The binder covers a largely hydrophobic surface on a Propionibacteriaceae protein of the polyketide cyclase / dehydrase and lipid transport family. Helical stretches rich in leucine, valine and alanine form much of the site, while neighbouring strands and loops add aromatic and polar groups.

Target sequence, possibly one domain of the protein: MYRLSVDVWSPASPEQIWDVLLDWRGQHRWIPFTSVEVVEGTGYDVGDRVLAVSRPGPGRRQRGLVDRMRLTRVIPGHLLEVEHLGPQFRGRGEFKLVVAEGPSCTGTTIRCTEDVTGPLLVVRAAALAGPVVRPLLARSLRTLSEVALRSSTPGAAGRAS

Starting design, a 63-residue minibinder: MANQGHAVMPFTMMLIKKGKKRLKRLEARAEAGEGTEALLQEIEELKEDIKQSEEIVDHYLNN

Co-folded model of the target and the binder:
Amino acid sequence: MYRLSVDVWSPASPEQIWDVLLDWRGQHRWIPFTSVEVVEGTGYDVGDRVLAVSRPGPGRRQRGLVDRMRLTRVIPGHLLEVEHLGPQFRGRGEFKLVVAEGPSCTGTTIRCTEDVTGPLLVVRAAALAGPVVRPLLARSLRTLSEVALRSSTPGAAGRAS
Amino acid sequence: MANQGHAVMPFTMMLIKKGKKRLKRLEARAEAGEGTEALLQEIEELKEDIKQSEEIVDHYLNN
Repeated sequence: MYRLSVDVWSPASPEQIWDVLLDWRGQHRWIPFTSVEVVEGTGYDVGDRVLAVSRPGPGRRQRGLVDRMRLTRVIPGHLLEVEHLGPQFRGRGEFKLVVAEGPSCTGTTIRCTEDVTGPLLVVRAAALAGPVVRPLLARSLRTLSEVALRSSTPGAAGRAS
Repeated sequence: MANQGHAVMPFTMMLIKKGKKRLKRLEARAEAGEGTEALLQEIEELKEDIKQSEEIVDHYLNN
């Protein structure tokens, strides 16, 4: 098993971030070239299944990642845990949202943790990729924060919560 | 995170190549008469790990 964890602070509230995080069809807003569908259930409950397909860029014939997920813990505004069922990645993913003071205001620490399991060569590859993956994941979490803040602009705030 | 997985695939391909080279060396040792139970088990485990890792890469390349 290989574990990777990244924290990003956001001035958005846990609820603002949660609304974006659980908007599966809108995930492309913070992870480009990614299509996400709820394939069993509502996408908000333990046991529900979610399918993500991610491509490295635009086009019909590019390489793709398929990530089959099952929700294993859902604590609104606080914790989302999934199991990765393959085929490329098996293991566990987690988003944790904790109220935290920042430089300008009280906001939220967004913690993303990925536990990678599978063939030993794949687990070792994930560990070697860590220095590349960490900054990419941190960028994605910063974009998640930006999307959450956009959804809370004065014209949007009364509708989003 | 699906987007981050794209970075893992080149390392997986590299480790498969290195694993195949190691497998050839282990098999040569077994053929030369150094085939202990431990060596033969290591060969079988490495073969299975390479096979499963190649299936993952193939899924990525053909998806």

The binder's first helix lies along target residues Leu121 to Ser140 and also reaches the strand at Ser54. Its second helix meets the target around Pro119, Gln88 and Leu65. All structures and binding outcomes here are computational estimates, and none has been measured. Each step mutates the parent, meaning the best design so far.

## Step 1: G5Y

G5Y leaves predicted affinity about level and is not kept. In the first helix, Gly5 only grazes target Leu65 and Phe89, whereas tyrosine packs against Phe89 and Val116. Binder Asn3 gains hydrogen bonds, but Val8 and Met9 lose contact with target Phe89, so gains and losses may cancel.

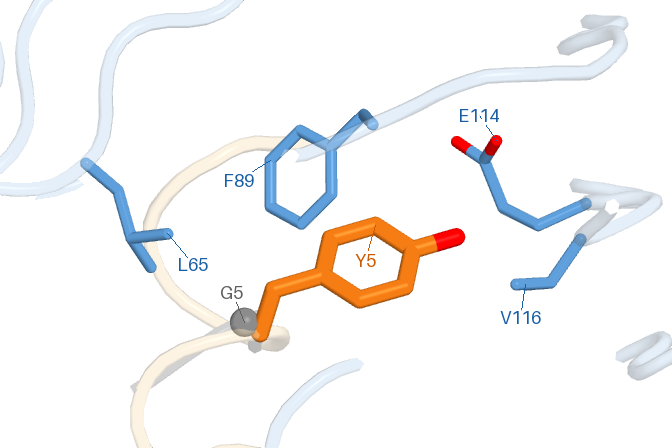
G5Y, with the old side chain gray, the new one orange, and target Leu65, Phe89, Glu114 and Val116 blue. Each close-up shows one of several predicted models, with close polar atoms joined by dashes; the text counts only contacts that most of the models share.

## Step 2: S53Q

With S53Q, predicted affinity falls sharply, and the parent stays. Ser53, in the second helix, sits against target Leu121. Glutamine may be too long for that space, though the model cannot place this variant reliably.

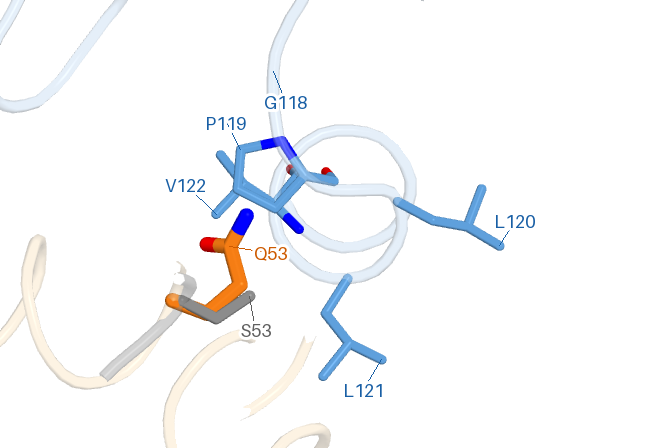
S53Q overlaid on the parent's pose, near target Pro119, Leu120 and Leu121.

## Step 3: A2P

A2P makes little difference to predicted binding and is set aside. At the start of the first helix, alanine brushes target Ser54, Leu65 and Asp67, while proline brushes Ile31. Neither appears to contribute much.

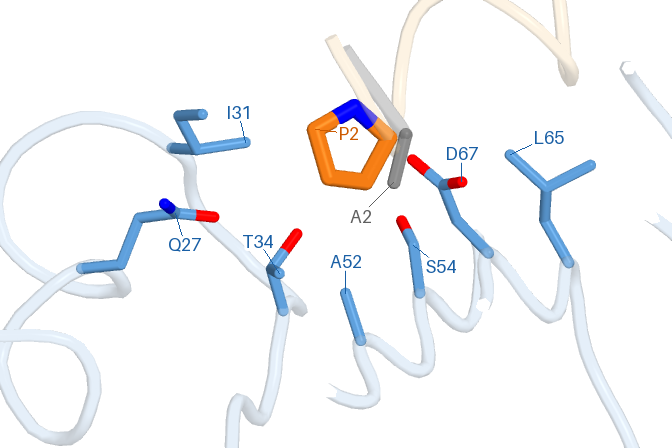
A2P with target Ile31, Ser54, Leu65 and Asp67.

## Step 4: Q4I

Predicted affinity rises with Q4I, which becomes the parent. Gln4 packs against target Val133 and Leu137 and hydrogen-bonds to Ser140. Isoleucine contacts target Val133 and Glu114, and binder Asn3 takes over the bond to Ser140. A nonpolar side chain plausibly suits the valine while a neighbour satisfies the serine, although some packing is lost elsewhere.

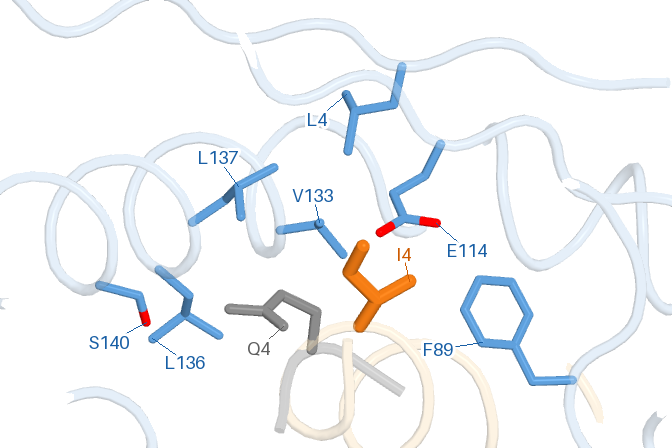
Q4I among target Glu114, Val133, Leu137 and Ser140.

## Step 5: D49W

D49W is far less likely to bind, by the model, and is dropped. Asp49, in the second helix, rests against target Pro119, Leu120 and Leu121 and hydrogen-bonds to both leucines' backbone. Its carboxylate probably caps the exposed amides at the start of the target helix, which tryptophan cannot do. The variant's placement is uncertain.

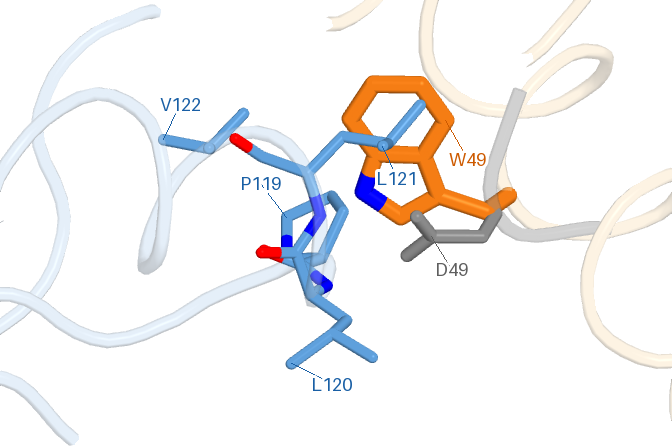
D49W superimposed on the parent's pose, beside target Pro119 to Val122.

## Step 6: M1R and L61V

Together, M1R and L61V lower predicted affinity steeply, so neither is kept. In this parent, Met1 touches target Trp30, Ile31 and Leu137, and its backbone hydrogen-bonds to Glu114. Arginine instead meets target His84 and forms a salt bridge with Glu114. Binder position 61 has only marginal contact either way. Lost hydrophobic packing is a likely cause, but the mutations are not separated.

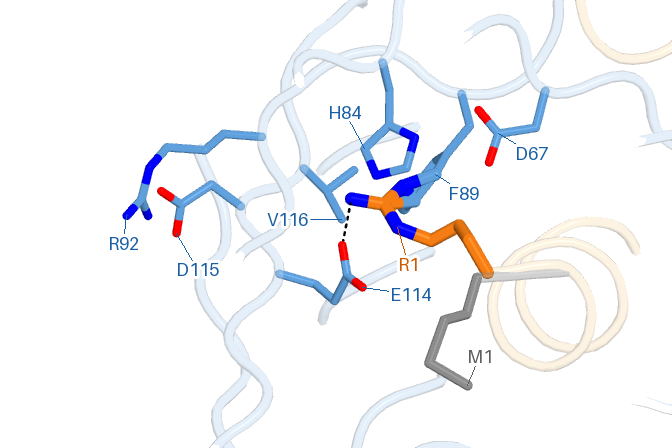
M1R with target Asp67, His84 and Glu114.

## Step 7: F11V

Predicted affinity holds steady with F11V, and the parent is unchanged. Phe11, in the first helix, covers target Ala125, Leu128 and Ala129. Valine gives up Ala129, while binder His59 gains a hydrogen bond to target Gln88. The aromatic ring seems dispensable.

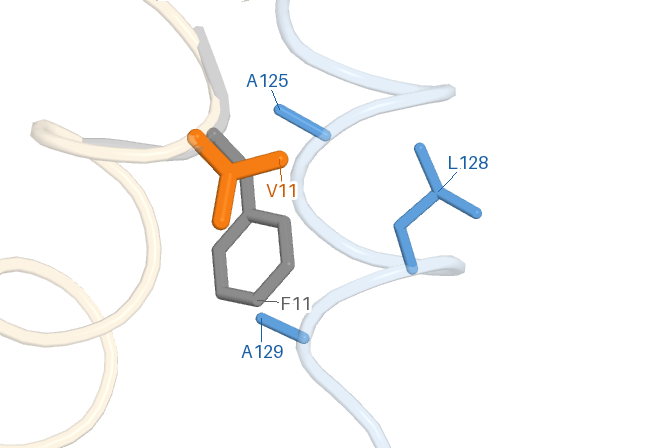
F11V facing target Ala125, Leu128 and Ala129.

## Step 8: M1Y and H6F

The pair M1Y and H6F brings a large fall in predicted affinity and is discarded. Tyr1 leaves target Trp30, Ile31 and Leu137 for Phe89, and its backbone bond moves from Glu114 to Asp67. Phe6 retains histidine's packing against target Ser54, Pro56 and Leu65, but loses the hydrogen bonds to Ser54. Either change could be responsible.

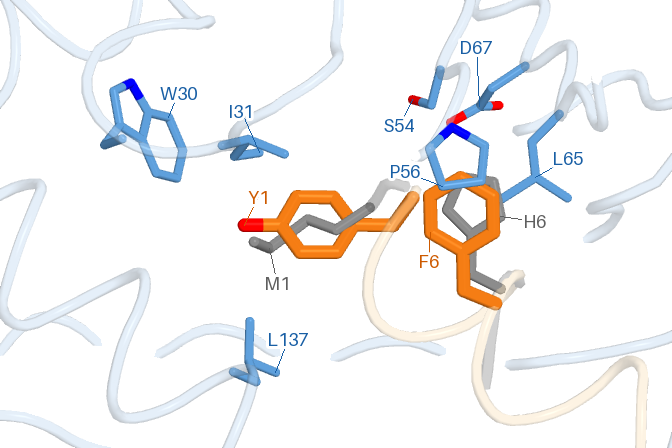
M1Y and H6F with target Trp30, Ile31, Ser54, Leu65 and Asp67.

## Step 9: F11L and L15K

F11L with L15K makes binding much less likely, by the model, and the parent stands. Binder Phe11 and Leu15 together cover target Leu121, Arg124, Ala125, Leu128 and Ala129. Lysine would bring a positive charge onto this mostly nonpolar face, near Arg124. That is only a possible explanation, since two residues change and no dependable complex emerges.

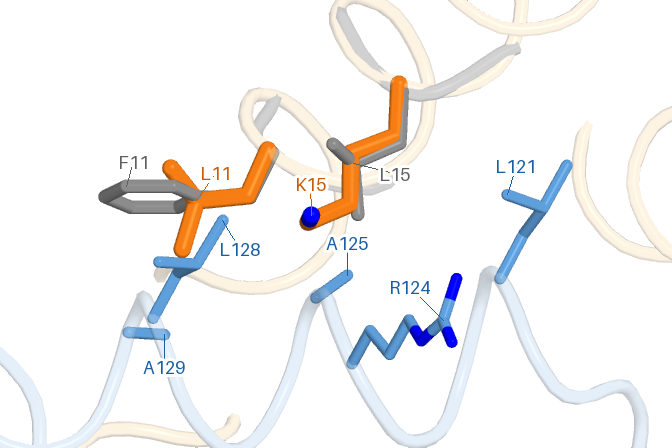
F11L and L15K laid onto the parent's pose, against target Leu121, Arg124 and Leu128.

## Step 10: H6L and L15Y

Predicted affinity drops heavily with H6L and L15Y, and both are rejected. Leu6 still contacts target Ser54, Pro56 and Leu65, and Tyr15 keeps leucine's partners on the target helix. The clearest loss is hydrogen bonding to Ser54, though the bulkier tyrosine may also carry a cost.

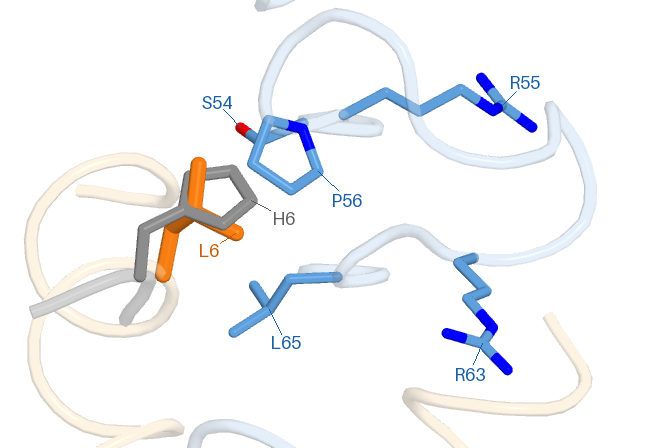
H6L beside target Ser54, Pro56 and Leu65.

## Step 11: M1F and T12I

Combining M1F and T12I yields no clear change in predicted affinity, and neither carries forward. Phe1 packs against target Trp30, Ile31 and Phe95, giving up Leu137 and the backbone bond to Glu114. Ile12 engages target Phe89, Val122 and Ala125, where threonine made little contact. A gain at one position could mask a loss at the other.

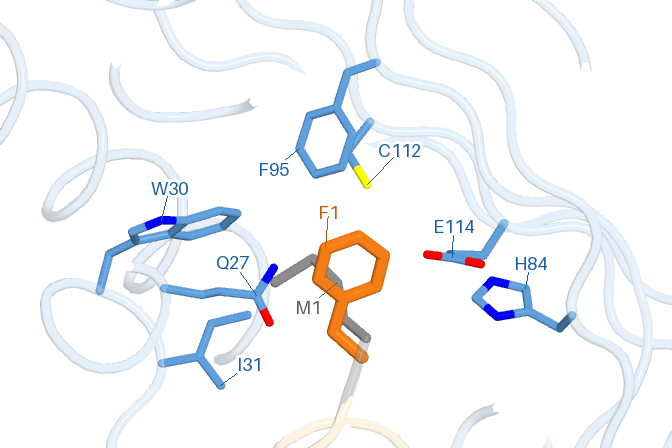
M1F among target Trp30, Ile31, Phe95 and Glu114.

## Step 12: H6S

H6S alone sends predicted affinity far down, so histidine stays. Serine loses the hydrogen bonds to target Ser54 and the packing around it, merely skimming Leu65. Binder Met1 also slips off target Trp30. Although polar, serine is apparently too short to span the gap.

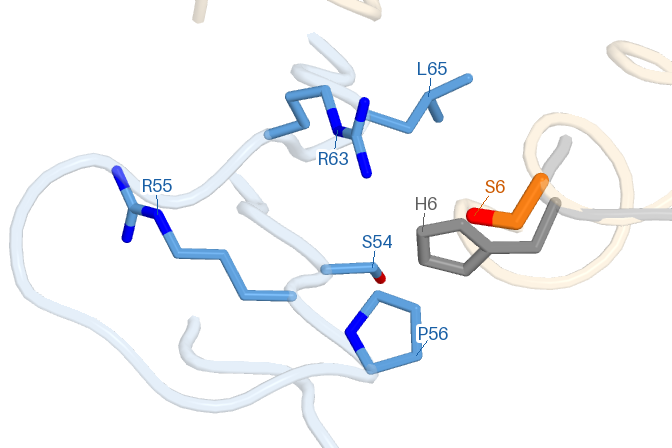
H6S opposite target Ser54, Pro56 and Leu65.

## Step 13: T12V and H59S

With T12V and H59S, the design is more likely to bind, by the model, and becomes the parent. Val12 packs against target Val122 and Ala125, which threonine scarcely reached. Replacing a hydroxyl with a methyl should suit that nonpolar patch. In the second helix, Ser59 sheds histidine's packing against target Pro87 and Gln88, keeps the backbone bond to Gln88 and adds a side-chain bond to it. Binder Val8 also gains target Phe89 and Ala129. Neither mutation can be credited alone.

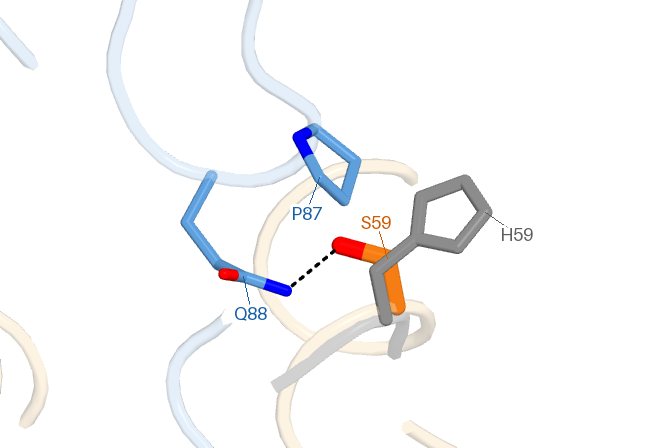
H59S next to target Pro87 and Gln88.

## Step 14: M1I

M1I is about as likely to bind as the parent, by the model, and is not adopted. Isoleucine loses target Trp30 but preserves Ile31, Phe95, Leu137 and the backbone bond to Glu114. It appears to do most of methionine's job in this hydrophobic cluster.

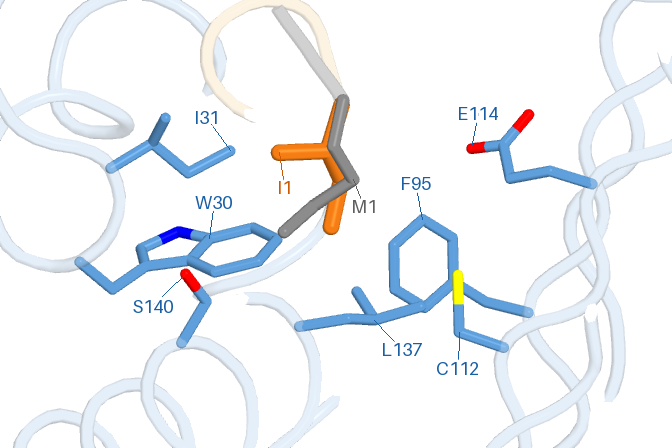
M1I with target Trp30, Ile31, Phe95 and Leu137.

## Step 15: I4M and H6Y

Predicted affinity is essentially unmoved by I4M and H6Y, leaving the parent in place. Met4 trades target Val133 and Leu137 for Leu136. Tyr6 packs against target Phe33, Ser54 and Pro56 without histidine's hydrogen bonds, and binder Met1 loses several contacts. The bonds to Ser54 are thus not always required, perhaps because new packing compensates.

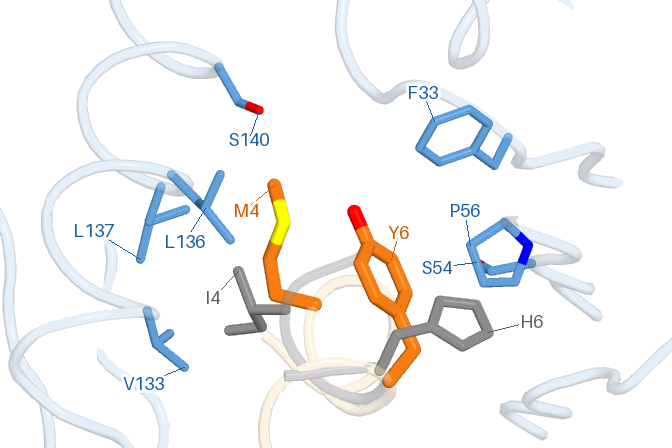
I4M and H6Y with target Phe33, Ser54, Pro56, Val133 and Leu136.

## Step 16: Y60F

Y60F leaves predicted affinity much the same, and tyrosine is retained. Near the end of the second helix, phenylalanine keeps target Arg63, Leu65 and Gln88 but not Gly64. Binder His6 also loses its bond to the side chain of target Ser54. At position 60, the ring seems to matter more than the hydroxyl.

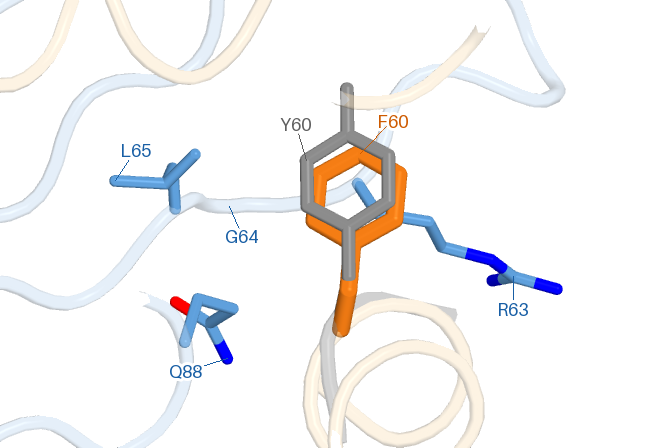
Y60F against target Arg63, Gly64, Leu65 and Gln88.

## Step 17: M1N and L15Y

M1N plus L15Y causes a steep fall in predicted affinity and goes no further. Asn1 holds target Ile31 and Leu137 but loses Trp30, Phe95 and the backbone bond to Glu114. Tyr15 again keeps leucine's contacts. A small polar residue may fit the aromatic cluster poorly, but L15Y also featured in the fall at step 10 and remains suspect.

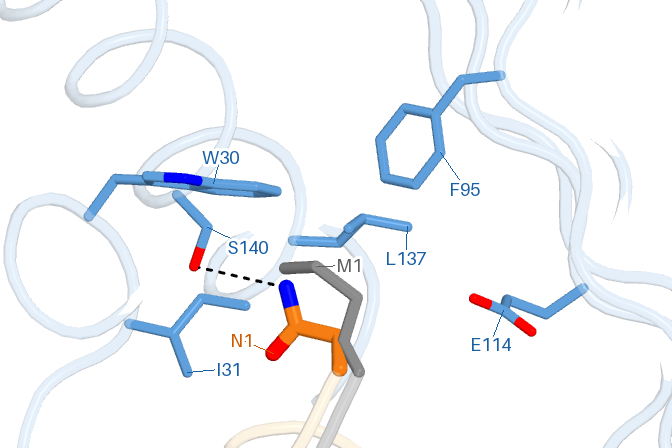
M1N among target Trp30, Ile31, Phe95 and Leu137.

## Step 18: M1K and V12W

By the model, M1K with V12W is far less likely to bind, and the parent remains. No trustworthy arrangement is found for this variant. Lysine would put charge where Met1 meets target Trp30 and Phe95, and tryptophan may overfill the space Val12 occupies against target Val122 and Ala125.

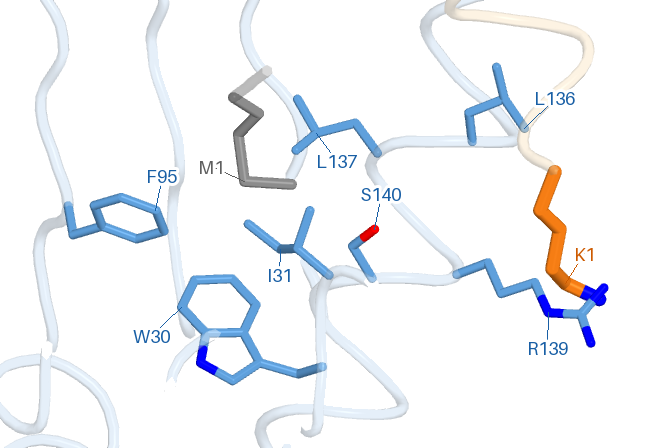
M1K overlaid on the parent's pose, near target Trp30, Ile31, Phe95 and Leu137.

## Step 19: N63Q

N63Q has no appreciable effect on predicted affinity and is not kept. At the binder's C-terminus, both amides hydrogen-bond to the backbone of target Gly64. The longer glutamine adds packing against target Arg63 and Gly64, with no evident benefit.

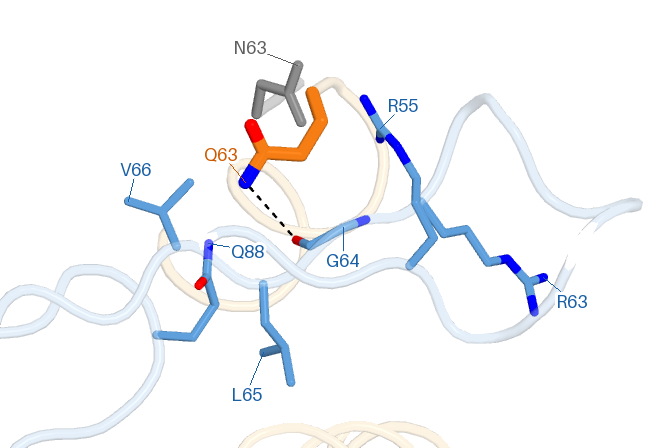
N63Q beside target Arg55, Arg63 and Gly64.

The best design comes from step 13 and carries Q4I, T12V and H59S. Its predicted affinity is far above the starting design's, and its interface is modelled with confidence.

Final sequence: MANIGHAVMPFVMMLIKKGKKRLKRLEARAEAGEGTEALLQEIEELKEDIKQSEEIVDSYLNN

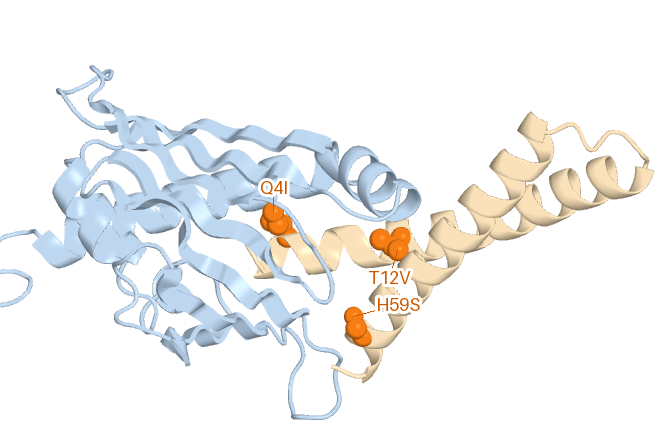
The final complex, with the target pale blue, the binder pale orange, and the side chains changed by Q4I, T12V and H59S as orange spheres.

Against this target, the predictions favor a first helix with a hydrophobic face of mostly medium-sized side chains. Binder Ile4 meets target Val133 and Leu137, while binder Val8, Phe11, Val12 and Leu15 cover the target helix from Leu121 to Ala129. Valine also serves at position 11. Position 1 suits methionine or a similar hydrophobic residue that stays with target Ile31 and Phe95.

They also favor a few well-placed polar groups: binder Asp49 at the backbone of target Leu120 and Leu121, and binder His6 at target Ser54, with tyrosine tolerated there alongside I4M. On the second helix, the preferred design keeps a small residue at 53, a serine at 59 bonded to target Gln88, and an aromatic ring at 60.

The clearest things to avoid are shortening His6 to serine, lengthening Ser53 to glutamine and replacing Asp49 with tryptophan. Charged or polar residues at position 1, phenylalanine or leucine at 6, tryptophan at 12, and lysine or tyrosine at 15 also accompany large predicted losses, though only paired mutations support those cautions.